# Designing a minibinder for a YlbF family regulator

The target is a YlbF family regulator from Erysipelotrichia.

Target sequence: MTDLQKSLLTLKEEINNNDLVKEYFRIRNLVEKNEEINSLKKKINDAQVKLSLSMGEQENHSANKKVYEQLVIKYESHPLIANFLSLQIELRVFLQNIADLLE

Starting binder: SDEDEEEIREVASRLFGGESNPRVARVFVEFLVDFRRRVRRGGDDDDDAEEAKEELIRFLNRFFSEARDVSDDLR

Folding the sequences together gives this model.
């Protein structure tokens, strides 16, 4: 194993053990198991289908769009989701900084 | 060289300082120094350096892909 391969394995291990990375996956797991959030996702999916099916009917389409948008706002305002989305942004910045230094 | 290492550490400190795990920054600097050393030598080691870079980018992109699914599924 070359020194470069060894350094790469060590780096990958340290990224996996990083506190931000670990907290992201912890919160992601809580989101995936949350019944209220799963129920909201189901309602949003149903609203999205209704919205798509009403494209030929302007008043129904507008009303369905409001319902869909309000459900998405409720989802994104859920404290666990707000935390999760914030962690997503931080993780992307962290990983992008690493990728940028490779250039 | 020592000048390249110092430049790499300064950039890593600026991007990861205060908010980043100091060990990730230190290990990343070691990887970058090894990587730059291989590229500077040229020849056969360029293929190994390019493969290591591509593997790291693939590893990072896996996290980006996993991070998008919840929000992107709703839009």
């Amino acid at each position: 194993m070359t020194d470069l391969q060894k350094s790469l394995l060590t780096l990958k291990e340290e990224i996996n053990n990083n506190d931000l990375v670990k907290e992201y996956f912890r919160i992601r797991n809580l989101v995936e198991k949350n019944e209220e959030i799963n129920s909201l996702k189901k309602k949003i999916n149903d609203a999205q289908v209704k919205l798509s099916l009403s494209m030929g009917e302007q008043e129904n389409h507008s009303a369905n769009k409001k319902v869909y948008e309000q459900l998405v706002i409720k989802y994104e305002s859920h404290p666990l989701i707000a935390n999760f989305l914030s962690l997503q942004i931080e993780l992307r910045v962290f990983l992008q900084n690493i990728a940028d230094l490779l250039e | 060289s020592d000048e390249d290492e110092e430049e790499i550490r300064e950039v890593a400190s600026r991007l990861f300082g205060g908010e980043s795990n100091p060990r990730v920054a230190r290990v990343f600097v070691e990887f970058l120094v090894d990587f730059r050393r291989r590229v500077r030598r040229g020849g056969d080691d360029d293929d190994d350096a390019e493969e290591a870079k591509e593997e790291l980018i693939r590893f990072l992109n896996r996290f980006f892909s996993e991070a998008r699914d919840v929000s992107d599924d709703l839009r």

Every structure and binding outcome here is computed, and none has been checked by experiment.

## The binder's second and third helices

What does V27L/A52L/E55Q/L60F do to the starting binder? Computed binding goes down sharply. Originally, binder Val27 rests on target Thr10, Leu11 and Glu14, Ala52 on target Leu4, and Leu60 on target Ile98 and Ala99, while Glu55 pairs with target Lys12. The mutant has no reliable placement. Three larger side chains may crowd the interface, but no single mutation can be blamed.

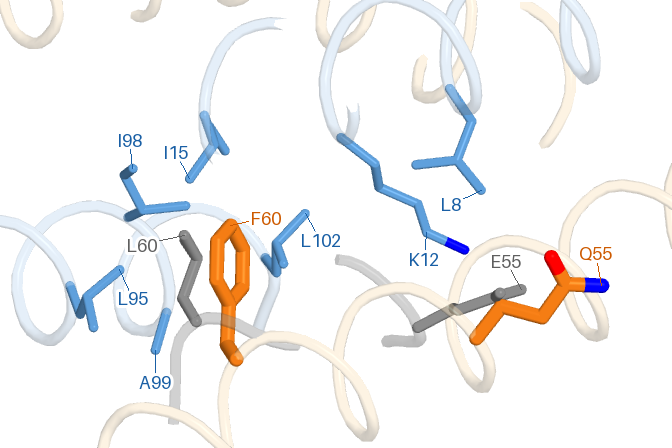
L60F and E55Q near target Leu8, Lys12, Ile98 and Ala99, with old side chains gray, new ones orange and target residues blue. Here and below, any dashes link polar atoms that lie close in one sampled model; the discussion ignores those that don't recur across predictions.

How does E55Y, in helix 3, fare alone? It is a far poorer predicted binder. Binder Glu55 lies against target Leu8 and forms a salt bridge with target Lys12; with tyrosine, the docking becomes uncertain. Lost charge pairing, an awkwardly large ring, or both could be responsible.

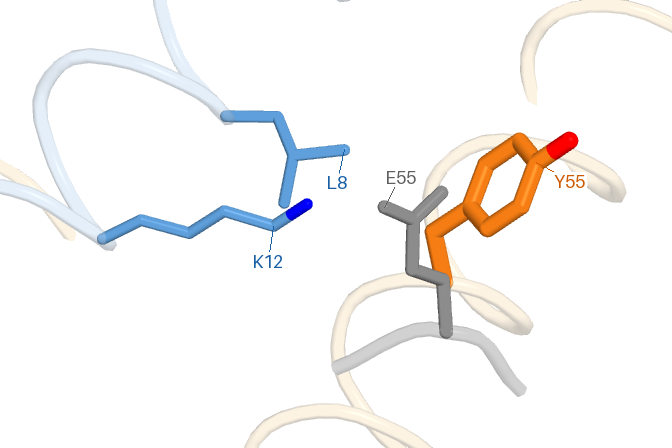
E55Y beside target Leu8 and Lys12.

What happens one turn along, with F59A? Computed binding goes down steeply. Binder Phe59 covers target Lys12, Ile15 and Asn16, whereas the alanine version finds no dependable pose. A methyl group probably leaves too much of that surface uncovered.

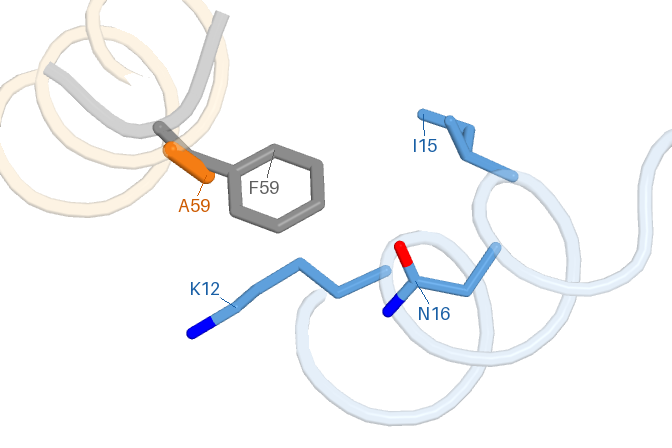
F59A with target Lys12, Ile15 and Asn16.

And V27A, in helix 2? Computed binding holds about level. Like valine, binder Ala27 touches target Thr10, Leu11 and Glu14, so the smaller side chain apparently suffices here. The starting binder remains the working design.

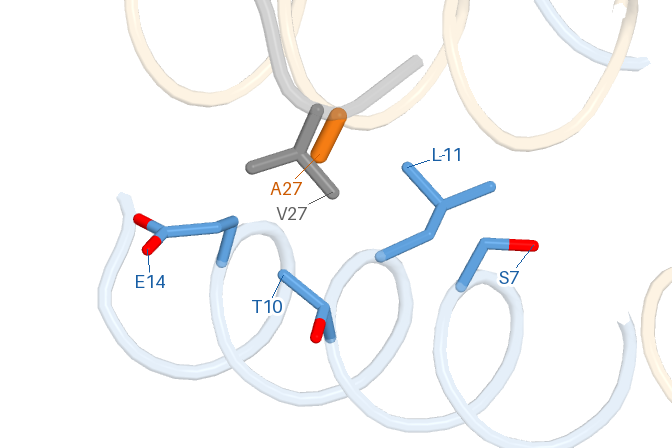
V27A facing target Thr10, Leu11 and Glu14.

Where does R38N/F59V/L60T/F64M lead? To a poorer predicted binder. Each replacement reaches less of the target: Asn38 loses target Thr2, Val59 keeps only target Lys12, Thr60 only target Ile98, and Met64 gives up target Arg92. Thinner packing plausibly explains the decline despite some gains elsewhere, though this round cannot apportion it.

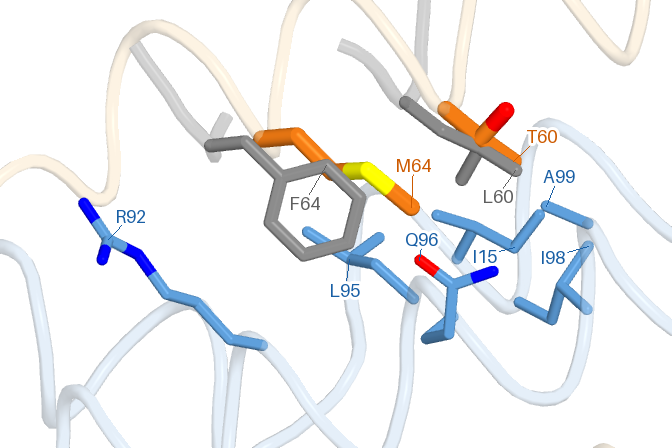
F64M and L60T near target Arg92, Leu95, Gln96, Ile98 and Ala99.

## Helix 3 and the loops

What is the effect of R68L, late in helix 3? Computed binding goes up. Binder Arg68 presses against target Arg92, putting two positive charges together. Leucine is neutral and only grazes that arginine. Relief from repulsion is the likely reason, since the mutation adds no contact and binder Ala67 even loses its packing on target Tyr24. R68L enters the working design.

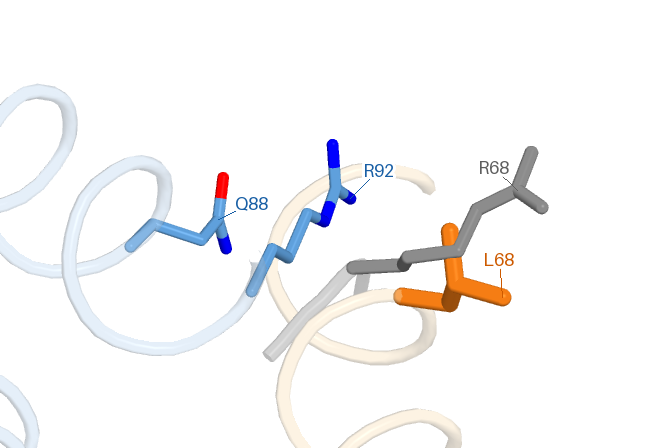
R68L next to target Gln88 and Arg92.

How does V11Q/N21T/F64Q/L74F compare with that design? It is a better predicted binder, and all four mutations are carried forward. In the binder's tail, Leu74 touches target Tyr75 and Phe84; Phe74 instead spans target Lys41, Ile44 and Tyr75, a patch whose carbon-rich side chains could suit a ring. Binder Gln11 stays on target Leu101, and Thr21 stays on target Phe94 but lacks asparagine's hydrogen bond to target Asn18. Binder Gln64 merely brushes target Arg92, where phenylalanine packed. The ring at 74 is a plausible contributor, but the credit belongs to the group.

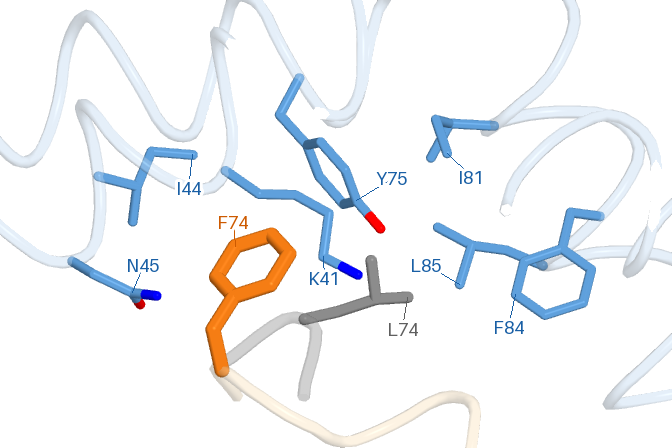
L74F among target Lys41, Ile44, Tyr75 and Phe84.

What comes of A52P/F59Y/L60Y/L68F? Computed binding goes down. Binder Tyr59 adds a hydrogen bond to target Asn16, and Tyr60 adds one to the backbone of target Leu95. Binder Leu68 by now packs against target Tyr24, Gln88, Leu91 and Arg92, and Phe68 extends that to Leu95. These added contacts do not explain a decline. Binder Pro52 still touches target Leu4, but proline lacks a backbone NH and may strain helix 3.

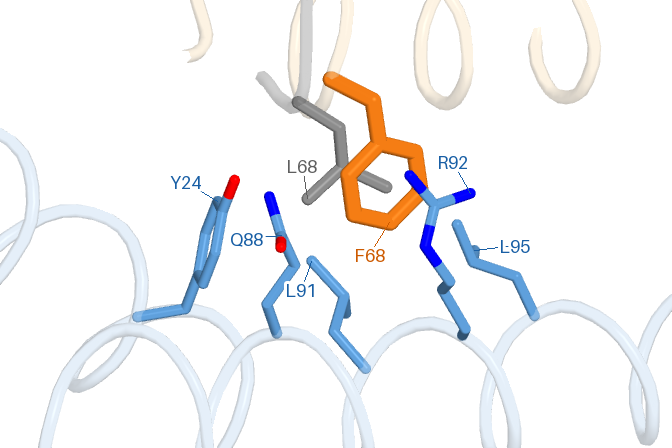
L68F with target Tyr24, Gln88, Leu91, Arg92 and Leu95.

What about L32P/D48L/F59M/L68E? The result is a much poorer predicted binder, with no trustworthy pose. Proline replaces a helix 2 leucine that rests on target Leu101, methionine replaces the ring over target Ile15, and glutamate brings charge beside target Tyr24 and Leu91. Any of these could hurt, while binder Asp48 has little contact to lose.

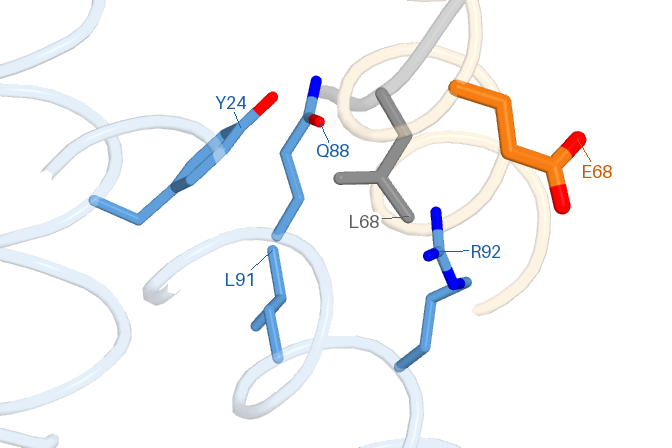
L68E near target Tyr24, Gln88, Leu91 and Arg92.

## The core and its edges

How does the working design respond to L60M? Computed binding is essentially unchanged, so leucine stays. Binder Met60 keeps target Ile98 and trades target Ala99 for Ile15, suggesting that another flexible, nonpolar chain can fill this space. Hydrogen bonds from binder Asp34 and Arg36 to the target's backbone disappear without evident net cost.

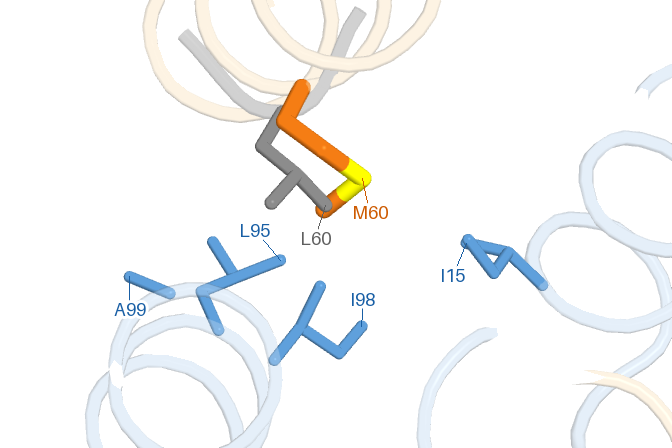
L60M amid target Ile15, Leu95, Ile98 and Ala99.

What does D48E do in helix 3? Computed binding hardly moves, and the mutation is left behind. Both acids only skim target Thr2 and Leu4, so an extra methylene presumably has little to act on.

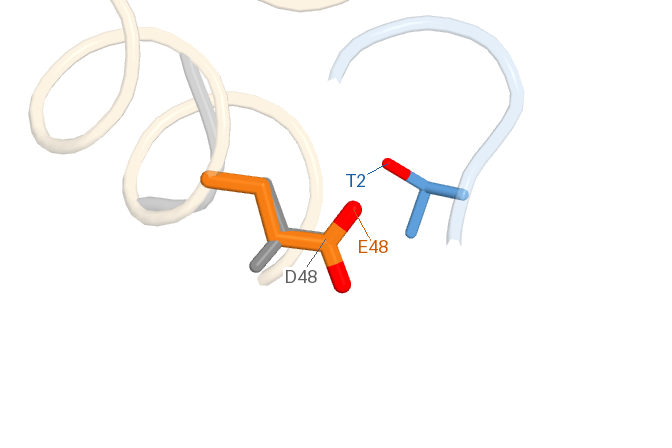
D48E near target Thr2.

How does F16R/R38K/Q64H/E66D turn out? Computed binding goes down. In helix 1, binder Phe16 packs against target Phe94, Asn97 and Ile98, but arginine scarcely reaches Phe94. Binder Glu19 also comes close to the like-charged target Asp19. Lys38, His64 and Asp66 largely preserve their predecessors' contacts, making the lost ring the leading suspect, although it is not tested alone.

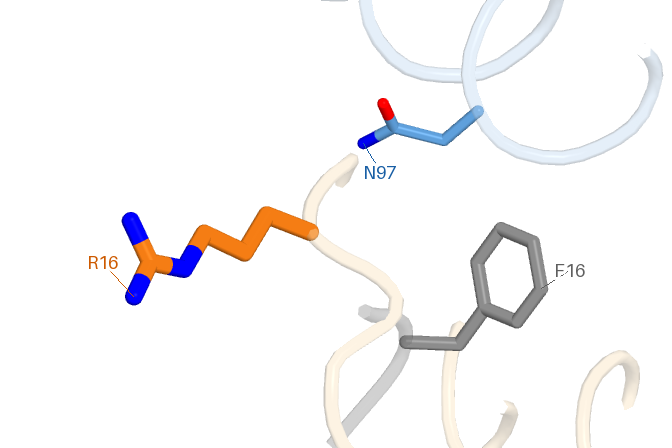
F16R near target Asn97, with the old binder overlaid on the new pose.

What follows from T21M/V24W/E55M/F74Q? This variant is a poorer predicted binder. Binder Trp24 swaps target Ile15 for Ile98, and Met55 keeps target Leu8 without the salt bridge to Lys12. Met21 lets go of target Phe94, and Gln74 leaves target Lys41, Ile44 and Tyr75. The losses may add up. Since a pose survives, the salt bridge appears dispensable for docking itself.

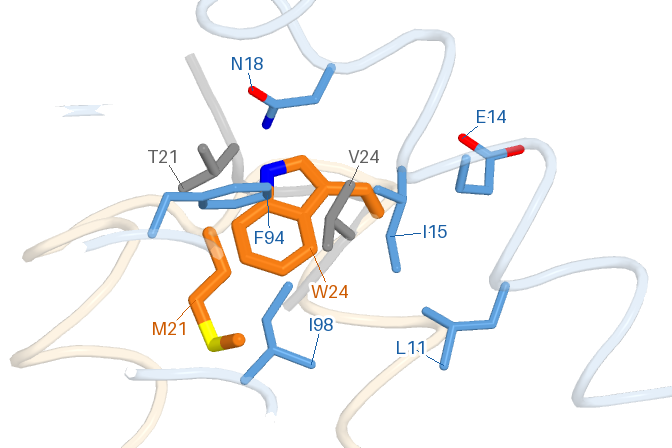
V24W and T21M around target Glu14, Ile15, Asn18, Phe94 and Ile98.

## Facing the target's leucines

What is the effect of F35R in helix 2? Computed binding stays about the same, and the working design keeps phenylalanine. Binder Phe35 makes only glancing contact with target Leu4 and Leu102, and arginine just grazes Leu4. A ring so lightly engaged probably contributes little.

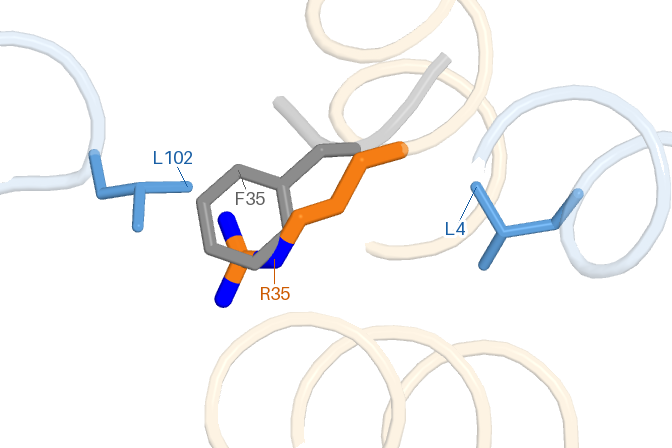
F35R beside target Leu4 and Leu102.

And L56N, in helix 3? Computed binding goes down a long way. Binder Leu56 nestles among target Leu8, Leu11 and Leu102. Asparagine keeps only Leu11 and hydrogen-bonds to target Ser7 as the whole binder shifts. Although similar in size, a polar amide seems ill suited to this oily pocket.

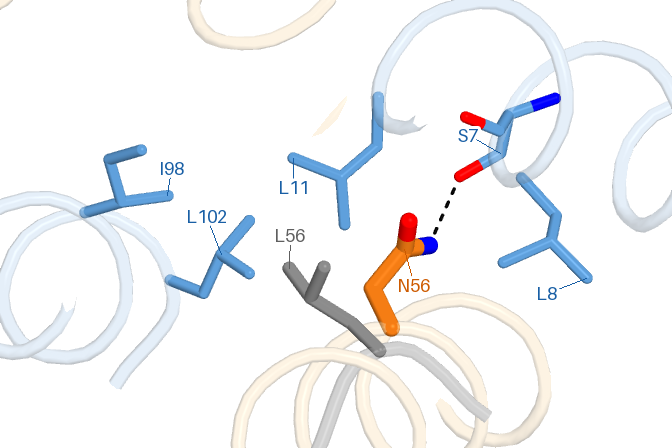
L56N with target Ser7, Leu8, Leu11 and Leu102.

How does F28L fare in helix 2? It is neither a better nor a poorer predicted binder, and is not adopted. Binder Leu28 meets target Leu11, Ile98 and Leu101 just as phenylalanine does, suggesting that nonpolar bulk matters more here than aromaticity.

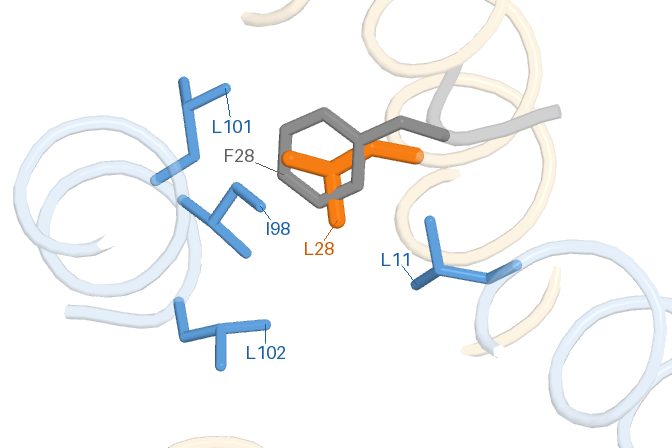
F28L against target Leu11, Ile98 and Leu101.

## What this target asks of a binder

The best design carries V11Q/N21T/F64Q/R68L/L74F and is a far better predicted binder than the start, with a confidently modelled interface.

Final binder: SDEDEEEIREQASRLFGGESTPRVARVFVEFLVDFRRRVRRGGDDDDDAEEAKEELIRFLNRFQSEALDVSDDFR

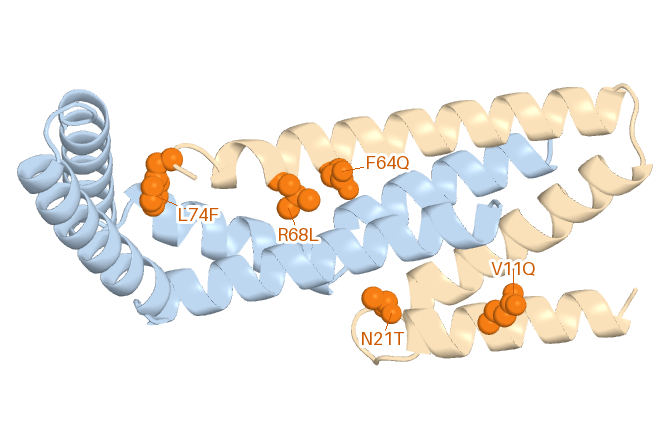
The final complex, with the target pale blue, the binder pale orange and side chains that differ from the start as orange spheres.

The predictions favor a nonpolar core covering target Leu8, Leu11, Ile15, Ile98, Leu101 and Leu102. Single mutations support leucine at binder position 56 and a large side chain, best seen as phenylalanine, at 59. Position 28 accepts phenylalanine or leucine, 60 leucine or methionine, and 27 valine or alanine. Binder Phe31 and Phe63 also line this core but are never varied.

Around it, they favor glutamate at binder position 55, opposite target Lys12, and neutral leucine at 68, opposite target Arg92. Rings at binder positions 16 and 74 look useful, though that evidence comes only from combined mutations. Positions 35 and 48 tolerate the single changes tried.

The predictions argue against a polar group in the leucine pocket, alanine at binder position 59, tyrosine at 55, positive charge beside target Arg92 and, less certainly, proline within the binder's helices. Extra contacts alone do not guarantee better computed binding.